The antibody Fv covered a patch of strands and flanking loops on a phage tail protein, where arginines lay beside a tryptophan and a stretch of small and aliphatic residues.

Target: MKGLPQLNRRLVLEEPQRAGDGSGGFAESWVALGTLWAEVRPGAGRERAGEFATLSRVPYRITVRGAPEGAASRPRPEQRFREGARLFRILAVAERDAAAQYLICFAEEEVGA

Starting Fv: VH: QVQLQESGPGLVKPSETLSLTCTVSGFSISYSELHWVRQAPGKGLEWLGVIDPDFTKYYNTPFTSRLTISVDTSKNQFSLKLSSVTAADTAVYYCARWDFLDIIHWGQGTLVTVSS VL: EIVLTQSPDFQSVTPKEKVTITCRASQSVDTLLHWYQQKPDQSPKLLIKHSKILLSGIPSRFSGSGSGTDFTLTINSLEAEDAATYYCQQYYGKTSTFGQGTKLEIK

Folding the sequences together gives this model.
């Protein structure tokens, strides 16, 4: 029997927002929508070909409780998760199981030098 | 519309078990964290515990030996049992729902008095 | 267990004053600290979530700030209806705690 995900990390779900900067332009910012309990595991990464200085993105598989398509609680690829200073950009979302009890969010963390 | 309502006996004798039920409507228990919070007369808020959507329970440390939270999804209810009560357990008891947006929805609260 | 300590415990205030209430956590709670207002015989009312996000319908004179361990609730130009007890709450891990409360009374 496949084990249940261990939803032991609280992540903030954030959405990008355009806001005026007071000069007629727009500044990009992020708005916290709420939090989700998650299982955070390193993704099945492939070694990135190319320059060592450009290896700054780490793939993650982030499992959360399922939500219906279109629901505000369902993570989407334009969004990100935040845990303190750590940011995980959501690239794709798939159902983990046939009953859609859980979702896998395929994400990347940008790790600095 | 999200609604939560506490019910149960208002008077409990010392050493007995305090038992409360929260009846909910307007949301699915399967997508919510369900909390119990209490407030002794003239005192601050005290968080008691939570049952999460996977029915895993987490209790405030002083209550781990006395507190049980359970859910009955067929009735849209969740419950609190607190054993071996004393006068110190006299309080208004609130049930609450913590939603995805981190907005909490409170019940009206029910006073439970522990007295002989 | 994460302990939240509020200051002051009590303050008698005059309308139109600026009021500042602090909440200090015994360890970091990131931004996951929330502020409530409670009036006598009422359920608590969420004012601010995630340290600084003002909920819909809450007057703009309320604001919050902080992250980590030190948090502040500010009421700019206090109104008589703001007399209440204020609580901070952290919900960073699997369990939650409240601060001990700050009671504001009208002088």
């Amino acid at each position: 029997m496949k084990g249940l995900p261990q939803l032991n990390r609280r992540l903030v779900l954030e959405e990008p927002q355009r806001a005026g900067d007071g000069s007629g332009g727009f500044a990009e910012s992020w708005v916290a929508l709420g939090t989700l309990w998650a299982e955070v595991r390193p993704g099945a990464g492939r070694e990135r070909a190319g320059e060592f200085a450009t290896l700054s993105r780490v793939p993650y598989r982030i499992t959360v409780r399922g939500a219906p398509e279109g629901a505000a609680s369902r993570p989407r690829p334009e969004q990100r998760f935040r845990e303190g200073a750590r940011l995980f950009r959501i690239l794709a979302v798939a159902e983990r199981d046939a009953a859609a009890q859980y979702l896998i969010c395929f994400a990347e963390e940008e790790v600095g030098a | 519309q999200v609604q939560l309502q506490e019910s149960g006996p208002g008077l409990v004798k010392p050493s007995e078990t305090l038992s409360l039920t929260c009846t909910v409507s307007g949301f699915s228990i399967s997508y919510s964290e369900l909390h119990w919070v209490r407030q002794a007369p003239g005192k601050g808020l005290e968080w008691l515990g939570v049952i999460d959507p996977d029915f895993t329970k987490y209790y405030n440390t002083p209550f781990t030996s006395r507190l049980t939270i359970s859910v009955d999804t067929s009735k849209n209810q969740f419950s609190l049992k607190l054993s071996s009560v004393t006068a110190a357990d006299t309080a208004v008891y609130y049930c609450a729902r913590w939603d995805f947006l981190d907005i909490i929805h409170w019940g009206q609260g029910t006073l439970v008095t522990v007295s002989s | 267990e994460i302990v939240l300590t509020q200051s002051p415990d009590f303050q008698s205030v005059t309308p139109k004053e600026k009021v500042t209430i602090t909440c200090r956590a015994s360890q970091s709670v990131d931004t996951l600290l929330h502020w409530y207002q409670q009036k006598p015989d009422q359920s608590p009312k969420l004012l601010i979530k995630h340290s600084k996000i003002l909920l819909s319908g809450i007057p703009s004179r309320f604001s919050g700030s902080g992250s980590g361990t030190d948090f502040t609730l500010t009421i700019n130009s206090l109104e008589a209806e703001d007399a209440a007890t204020y609580y901070c709450q952290q919900y960073y891990g699997k369990t939650s705690t409240f601060g001990q409360g700050t009671k504001l009374e009208i002088k």

All structures and binding effects described here came from computational prediction, not laboratory measurement. Numbering is sequential along each chain; binder residues are marked VH or VL, and unmarked residues belong to the target. Each mutant was made from, and compared with, the reference: the best design so far, initially the starting Fv.

VH Pro53Trp with VH Phe100Met was expected to weaken the complex. The tryptophan rested against Arg65 as the proline had. In CDR-H3, however, the phenylalanine had spanned Leu13, Leu36, Ala72 and Ser73, whereas methionine reached only Ser73, suggesting that a flexible chain covered this largely nonpolar patch less well than a ring.

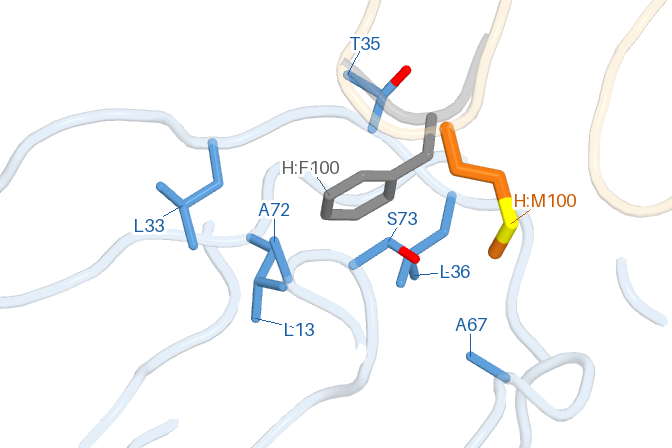
VH Phe100Met near Leu13, Leu36, Ala72 and Ser73, with the old side chain gray, the new one orange and target residues blue. These views use one predicted model apiece and draw its polar contacts as dashes; some don't hold up in repeat predictions, and the text doesn't count them.

For VL His50Ser with VL Lys94Leu, the forecast was much worse binding. The CDR-L2 histidine had lain against Val12, Ala32 and Gly34, while the CDR-L3 lysine had packed against Trp37 and hydrogen-bonded to the Leu7 backbone. The mutant could not be placed reliably, but serine offers less packing surface, and a leucine side chain cannot donate a hydrogen bond.

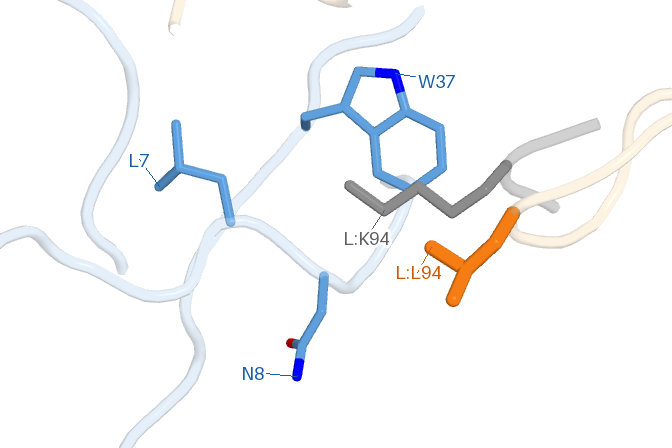
VL Lys94Leu beside Leu7, Asn8 and Trp37.

The predicted affinity of the VH Pro53Asp, VL Asp30Tyr mutant sank far below the reference. The mutations removed a proline that touched Arg65 and a CDR-L1 carboxylate that bonded to Arg82 and the Gly84 backbone. With no dependable model of the complex, neither could be singled out.

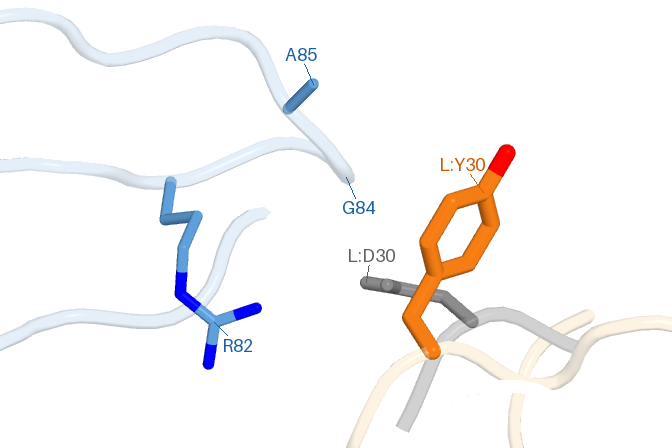
VL Asp30Tyr near Arg82, Gly84 and Ala85.

Following VL Tyr92Lys and VL Gly93Asp, computed binding improved greatly, and this mutant became the reference. Both CDR-L3 positions only grazed the target, before and after. Elsewhere, VH Trp98 gained packing against Arg10 and VL Asp30 against Gly84, while CDR-L1 lost its bonds to Arg82 and VL His50 left Gly34. Direct contacts did not explain the gain; a change in loop shape or seating may have contributed.

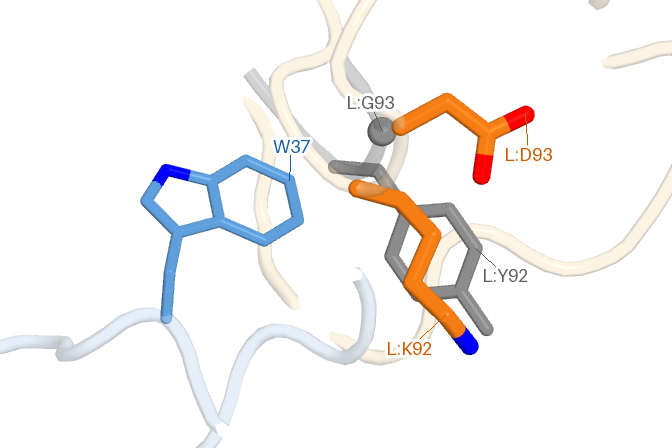
VL Tyr92Lys and VL Gly93Asp near Trp37.

VH Tyr31Asn with VH Glu33Ala, both in CDR-H1, was expected to weaken the complex severely. VH position 31 made only marginal contact either way. The glutamate, by contrast, had formed a salt bridge with Arg10 and a hydrogen bond to Trp37, and alanine merely leaned on Trp37. CDR-H2 gained contact with that ring, but other packing against Arg10 and Arg65 fell away. The missing carboxylate seemed the likelier cause.

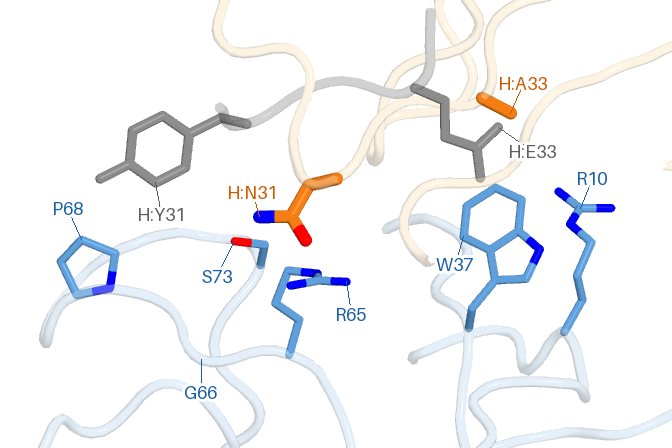
VH Glu33Ala and VH Tyr31Asn with Arg10, Trp37, Arg65 and Pro68.

The prediction for VH Phe100Ala with VL Asp93Trp was much poorer binding. In the reference, the phenylalanine covered Leu13, the strand from Leu33 to Leu36, Ala72 and Ser73, and its backbone paired with that of Thr35. Alanine hardly reached this surface, and the tryptophan, like the aspartate, only brushed Trp37. Lost nonpolar burial was a plausible cost, though an indirect role for VL Asp93 remained possible.

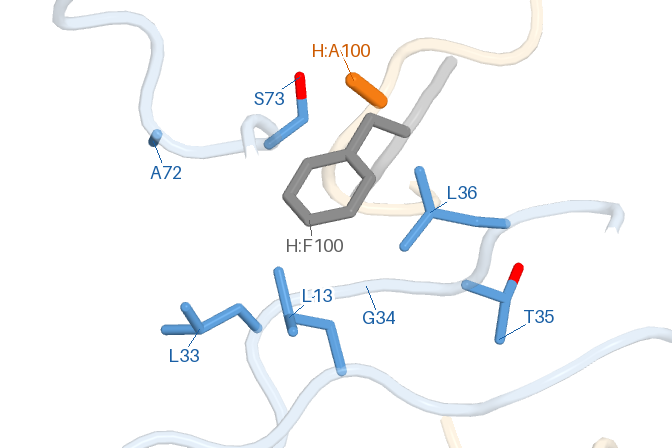
VH Phe100Ala facing Leu13, Leu33 to Leu36, Ala72 and Ser73.

With VL His50Val and VL Lys94Trp, modelled affinity fell far below the reference. The histidine had touched Val12, and the lysine had engaged Leu7 and Trp37, albeit near the like charge of Arg65. No trustworthy arrangement emerged, so any relief from that repulsion apparently failed to offset the losses.

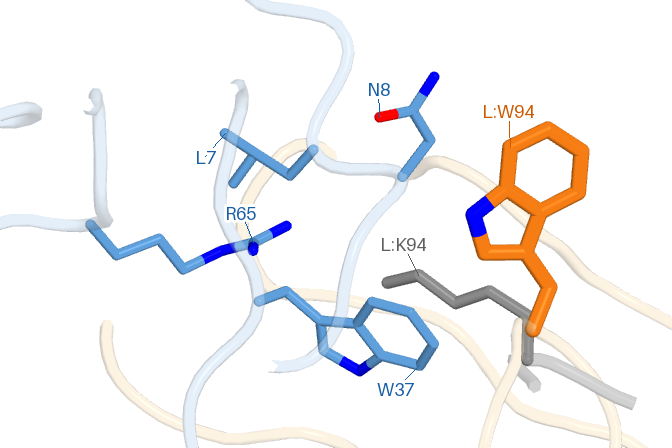
VL Lys94Trp among Leu7, Trp37 and Arg65.

After VL Leu32His and VL Lys94Asn, predicted binding was badly impaired, and the Fv's placement was uncertain. The CDR-L1 leucine had packed against Arg10, a role that polar histidine might fill poorly. Asparagine can donate hydrogen bonds, but was perhaps too short to reach past Trp37 to Leu7.

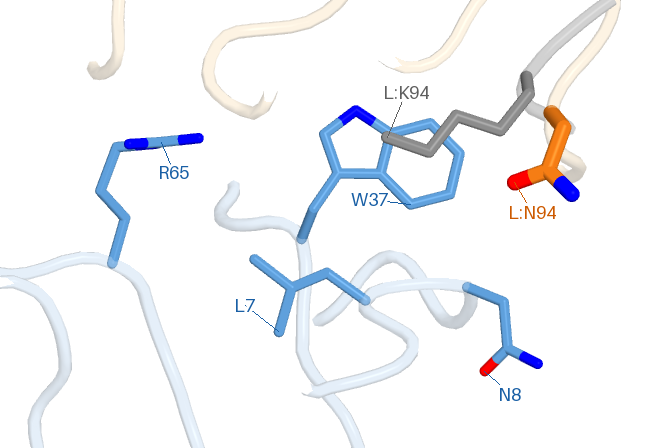
VL Lys94Asn near Leu7, Trp37 and Arg65.

VH Glu33Trp with VH Leu101Val was expected to destabilize the complex greatly, and yielded no reliable structure. The leucine had only skimmed Leu33 and Gly34. Suspicion therefore fell on exchanging the glutamate, the partner of Arg10 and Trp37, for a bulky neutral ring.

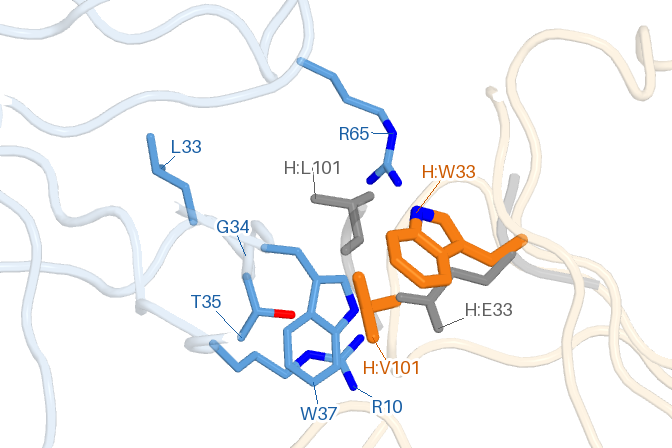
VH Leu101Val and VH Glu33Trp, overlaid on the reference pose, with Arg10, Leu33, Gly34 and Trp37.

For VH Trp98Thr with VL Lys94Ala, the computed verdict was far worse binding. The CDR-H3 tryptophan had rested against Arg10, and the lysine had linked Leu7 and Trp37. The new contacts could not be established, but both replacements were probably too small for those roles.

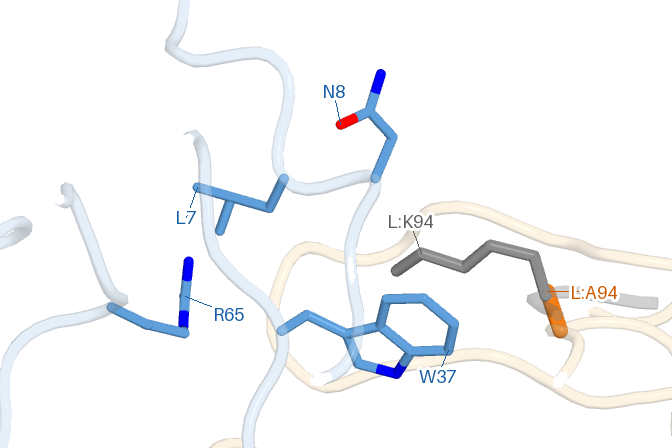
VL Lys94Ala beside Leu7, Trp37 and Arg65.

The VH Asp102Tyr, VL Lys94Tyr mutant dropped far beneath the reference in predicted affinity. The aspartate had paired with Arg10 and hydrogen-bonded to Thr35. No convincing binding mode was found; neutral tyrosines could not restore that salt bridge and might not reproduce the lysine's bond to Leu7.

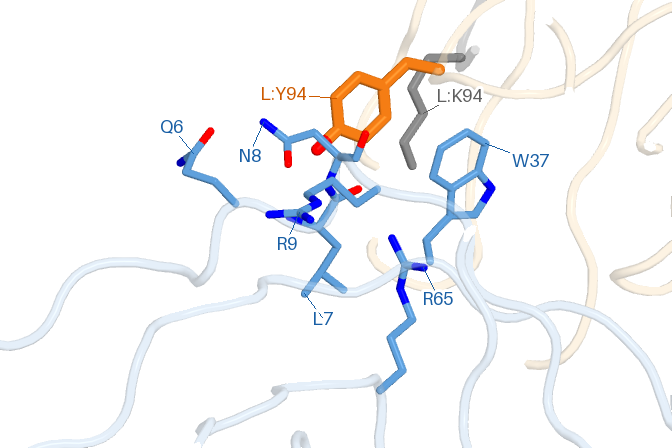
VL Lys94Tyr, overlaid on the reference pose, near Leu7, Arg9, Trp37 and Arg65.

Following VH Leu101Tyr and VL Lys94Arg, the modelled complex showed improved binding, and both mutations passed into the new reference. Tyrosine reached Ala72, whereas leucine had made little contact. Arginine kept the Leu7 hydrogen bond and the Trp37 packing, without the lysine's close approach to Arg65. VH Asp54 also settled against Arg65, while VH Trp98 left Arg10. The added ring, the flat guanidinium group or both could have helped.

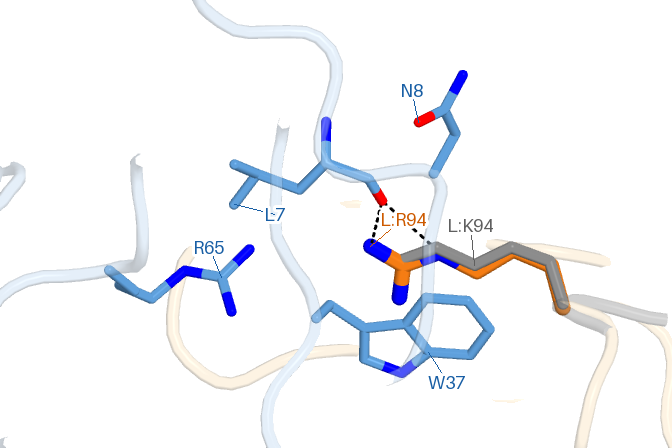
VL Lys94Arg with Leu7, Asn8, Trp37 and Arg65.

VL Lys92Leu with VL Arg94Met was expected to weaken the complex sharply. In this reference VL Lys92 formed a salt bridge with Glu83, which leucine gave up. Methionine still lay against Trp37 but lost the bond to Leu7, suggesting that packing alone was insufficient there. Renewed CDR-L1 bonds to Arg82 and Gly84 did not compensate.

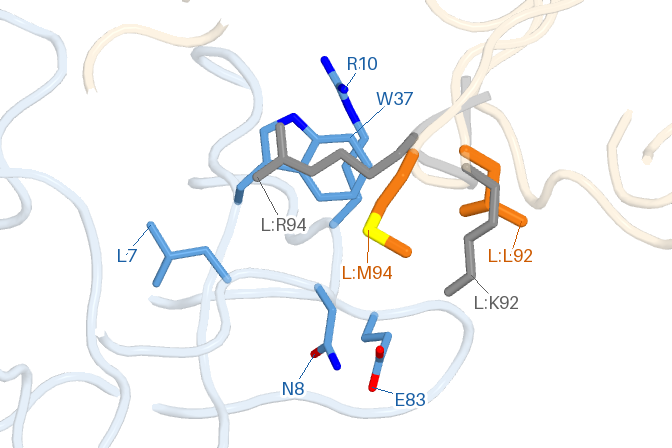
VL Arg94Met and VL Lys92Leu with Leu7, Arg10, Trp37 and Glu83.

The forecast for VH Tyr101Ile with VL Leu32Tyr was much weaker binding. Isoleucine surrendered the Ala72 contact. The new VL tyrosine kept Arg10 packing, reached Val12 and hydrogen-bonded to the Arg10 backbone, yet VH Asp102 lost its bond to the Thr35 backbone. Local gains may thus have come at the expense of the fit of CDR-H3.

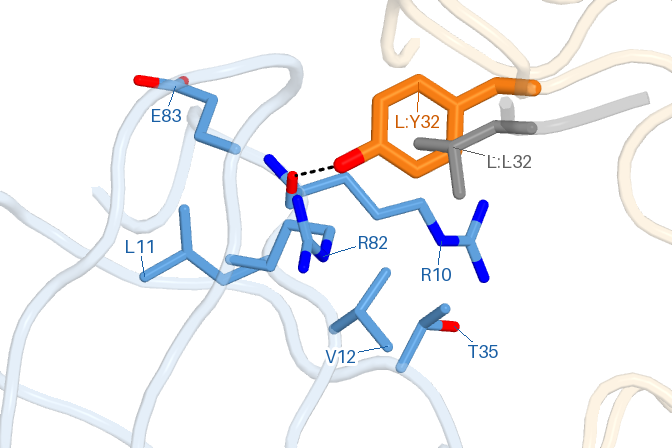
VL Leu32Tyr near Arg10, Val12 and Thr35.

With VH Tyr31Asp and VL Lys92Tyr, predicted affinity stayed about level with the reference, which was retained. VH position 31 lost its packing against Pro68 and VL position 92 its salt bridge to Glu83, while CDR-L1 regained hydrogen bonds to Gly84 and Arg82. The lost contacts therefore appeared replaceable.

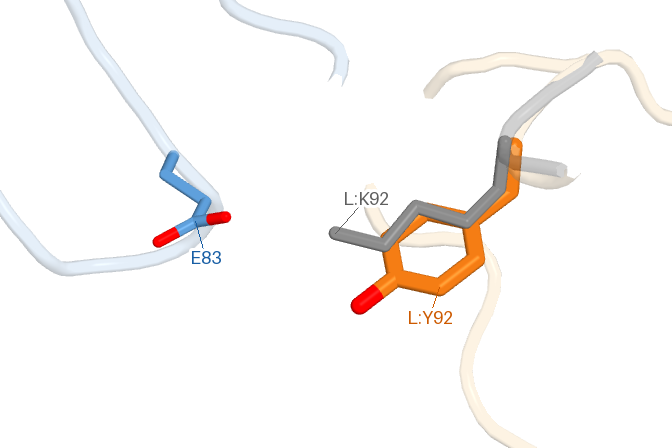
VL Lys92Tyr beside Glu83.

After VH Phe100Lys and VL Tyr91Asp, computed binding was severely impaired, with no credible placement of the Fv. Lysine brought a charge to the position that had covered Leu13 and Leu36. Aspartate might have attracted Arg10, but replaced a tyrosine that packed against it and bonded to it through the backbone. Losing either ring could have been costly.

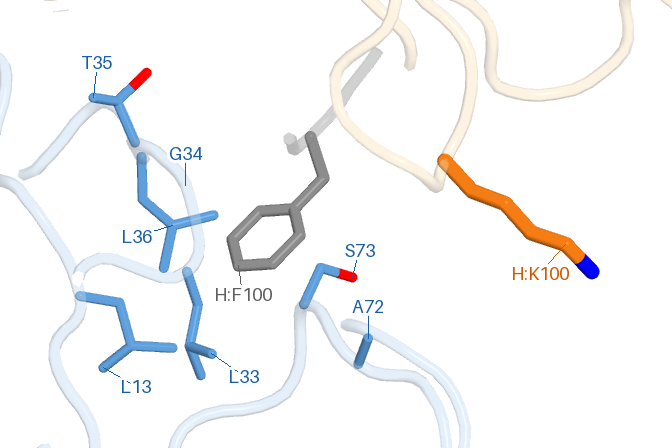
VH Phe100Lys, overlaid on the reference pose, with Leu13, Leu33 to Leu36, Ala72 and Ser73.

The best design overall carried VH Leu101Tyr with VL Tyr92Lys, VL Gly93Asp and VL Lys94Arg. It was predicted to bind far better than the starting Fv, through a confidently modelled interface.

Final Fv: VH: QVQLQESGPGLVKPSETLSLTCTVSGFSISYSELHWVRQAPGKGLEWLGVIDPDFTKYYNTPFTSRLTISVDTSKNQFSLKLSSVTAADTAVYYCARWDFYDIIHWGQGTLVTVSS VL: EIVLTQSPDFQSVTPKEKVTITCRASQSVDTLLHWYQQKPDQSPKLLIKHSKILLSGIPSRFSGSGSGTDFTLTINSLEAEDAATYYCQQYKDRTSTFGQGTKLEIK

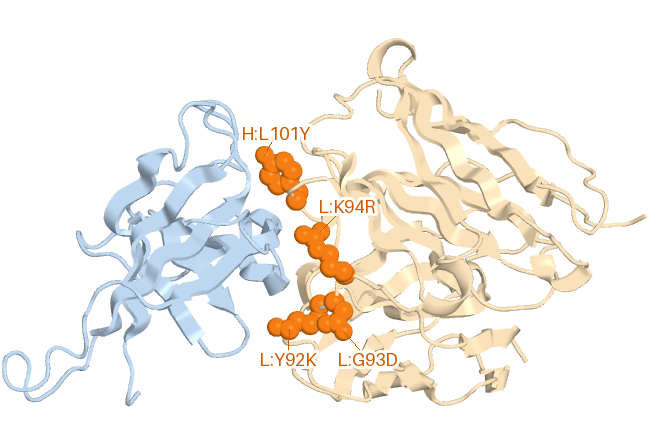
The final complex, with the target pale blue, the binder pale orange and side chains that differ from the start as orange spheres.

Because mutations came in pairs, individual preferences remained inferences. The predictions favored surrounding Arg10 with carboxylates at VH 33 and VH 102 and packing from VL Leu32 and VL Tyr91, while VH Asp52 and VH Asp54 met Arg65. They favored phenylalanine at VH 100 over the Leu13 and Leu36 patch, tyrosine at VH 101 against Ala72, and a long, cationic hydrogen-bond donor at VL 94 for Trp37 and the Leu7 backbone. VL Asp93 seemed worth keeping despite scant contact, whereas VH 31 and VL 92 appeared more tolerant. The changes to avoid were neutralizing the acids around Arg10, replacing the VH Phe100 ring with a small, flexible or charged side chain, and placing a neutral residue at VL 94.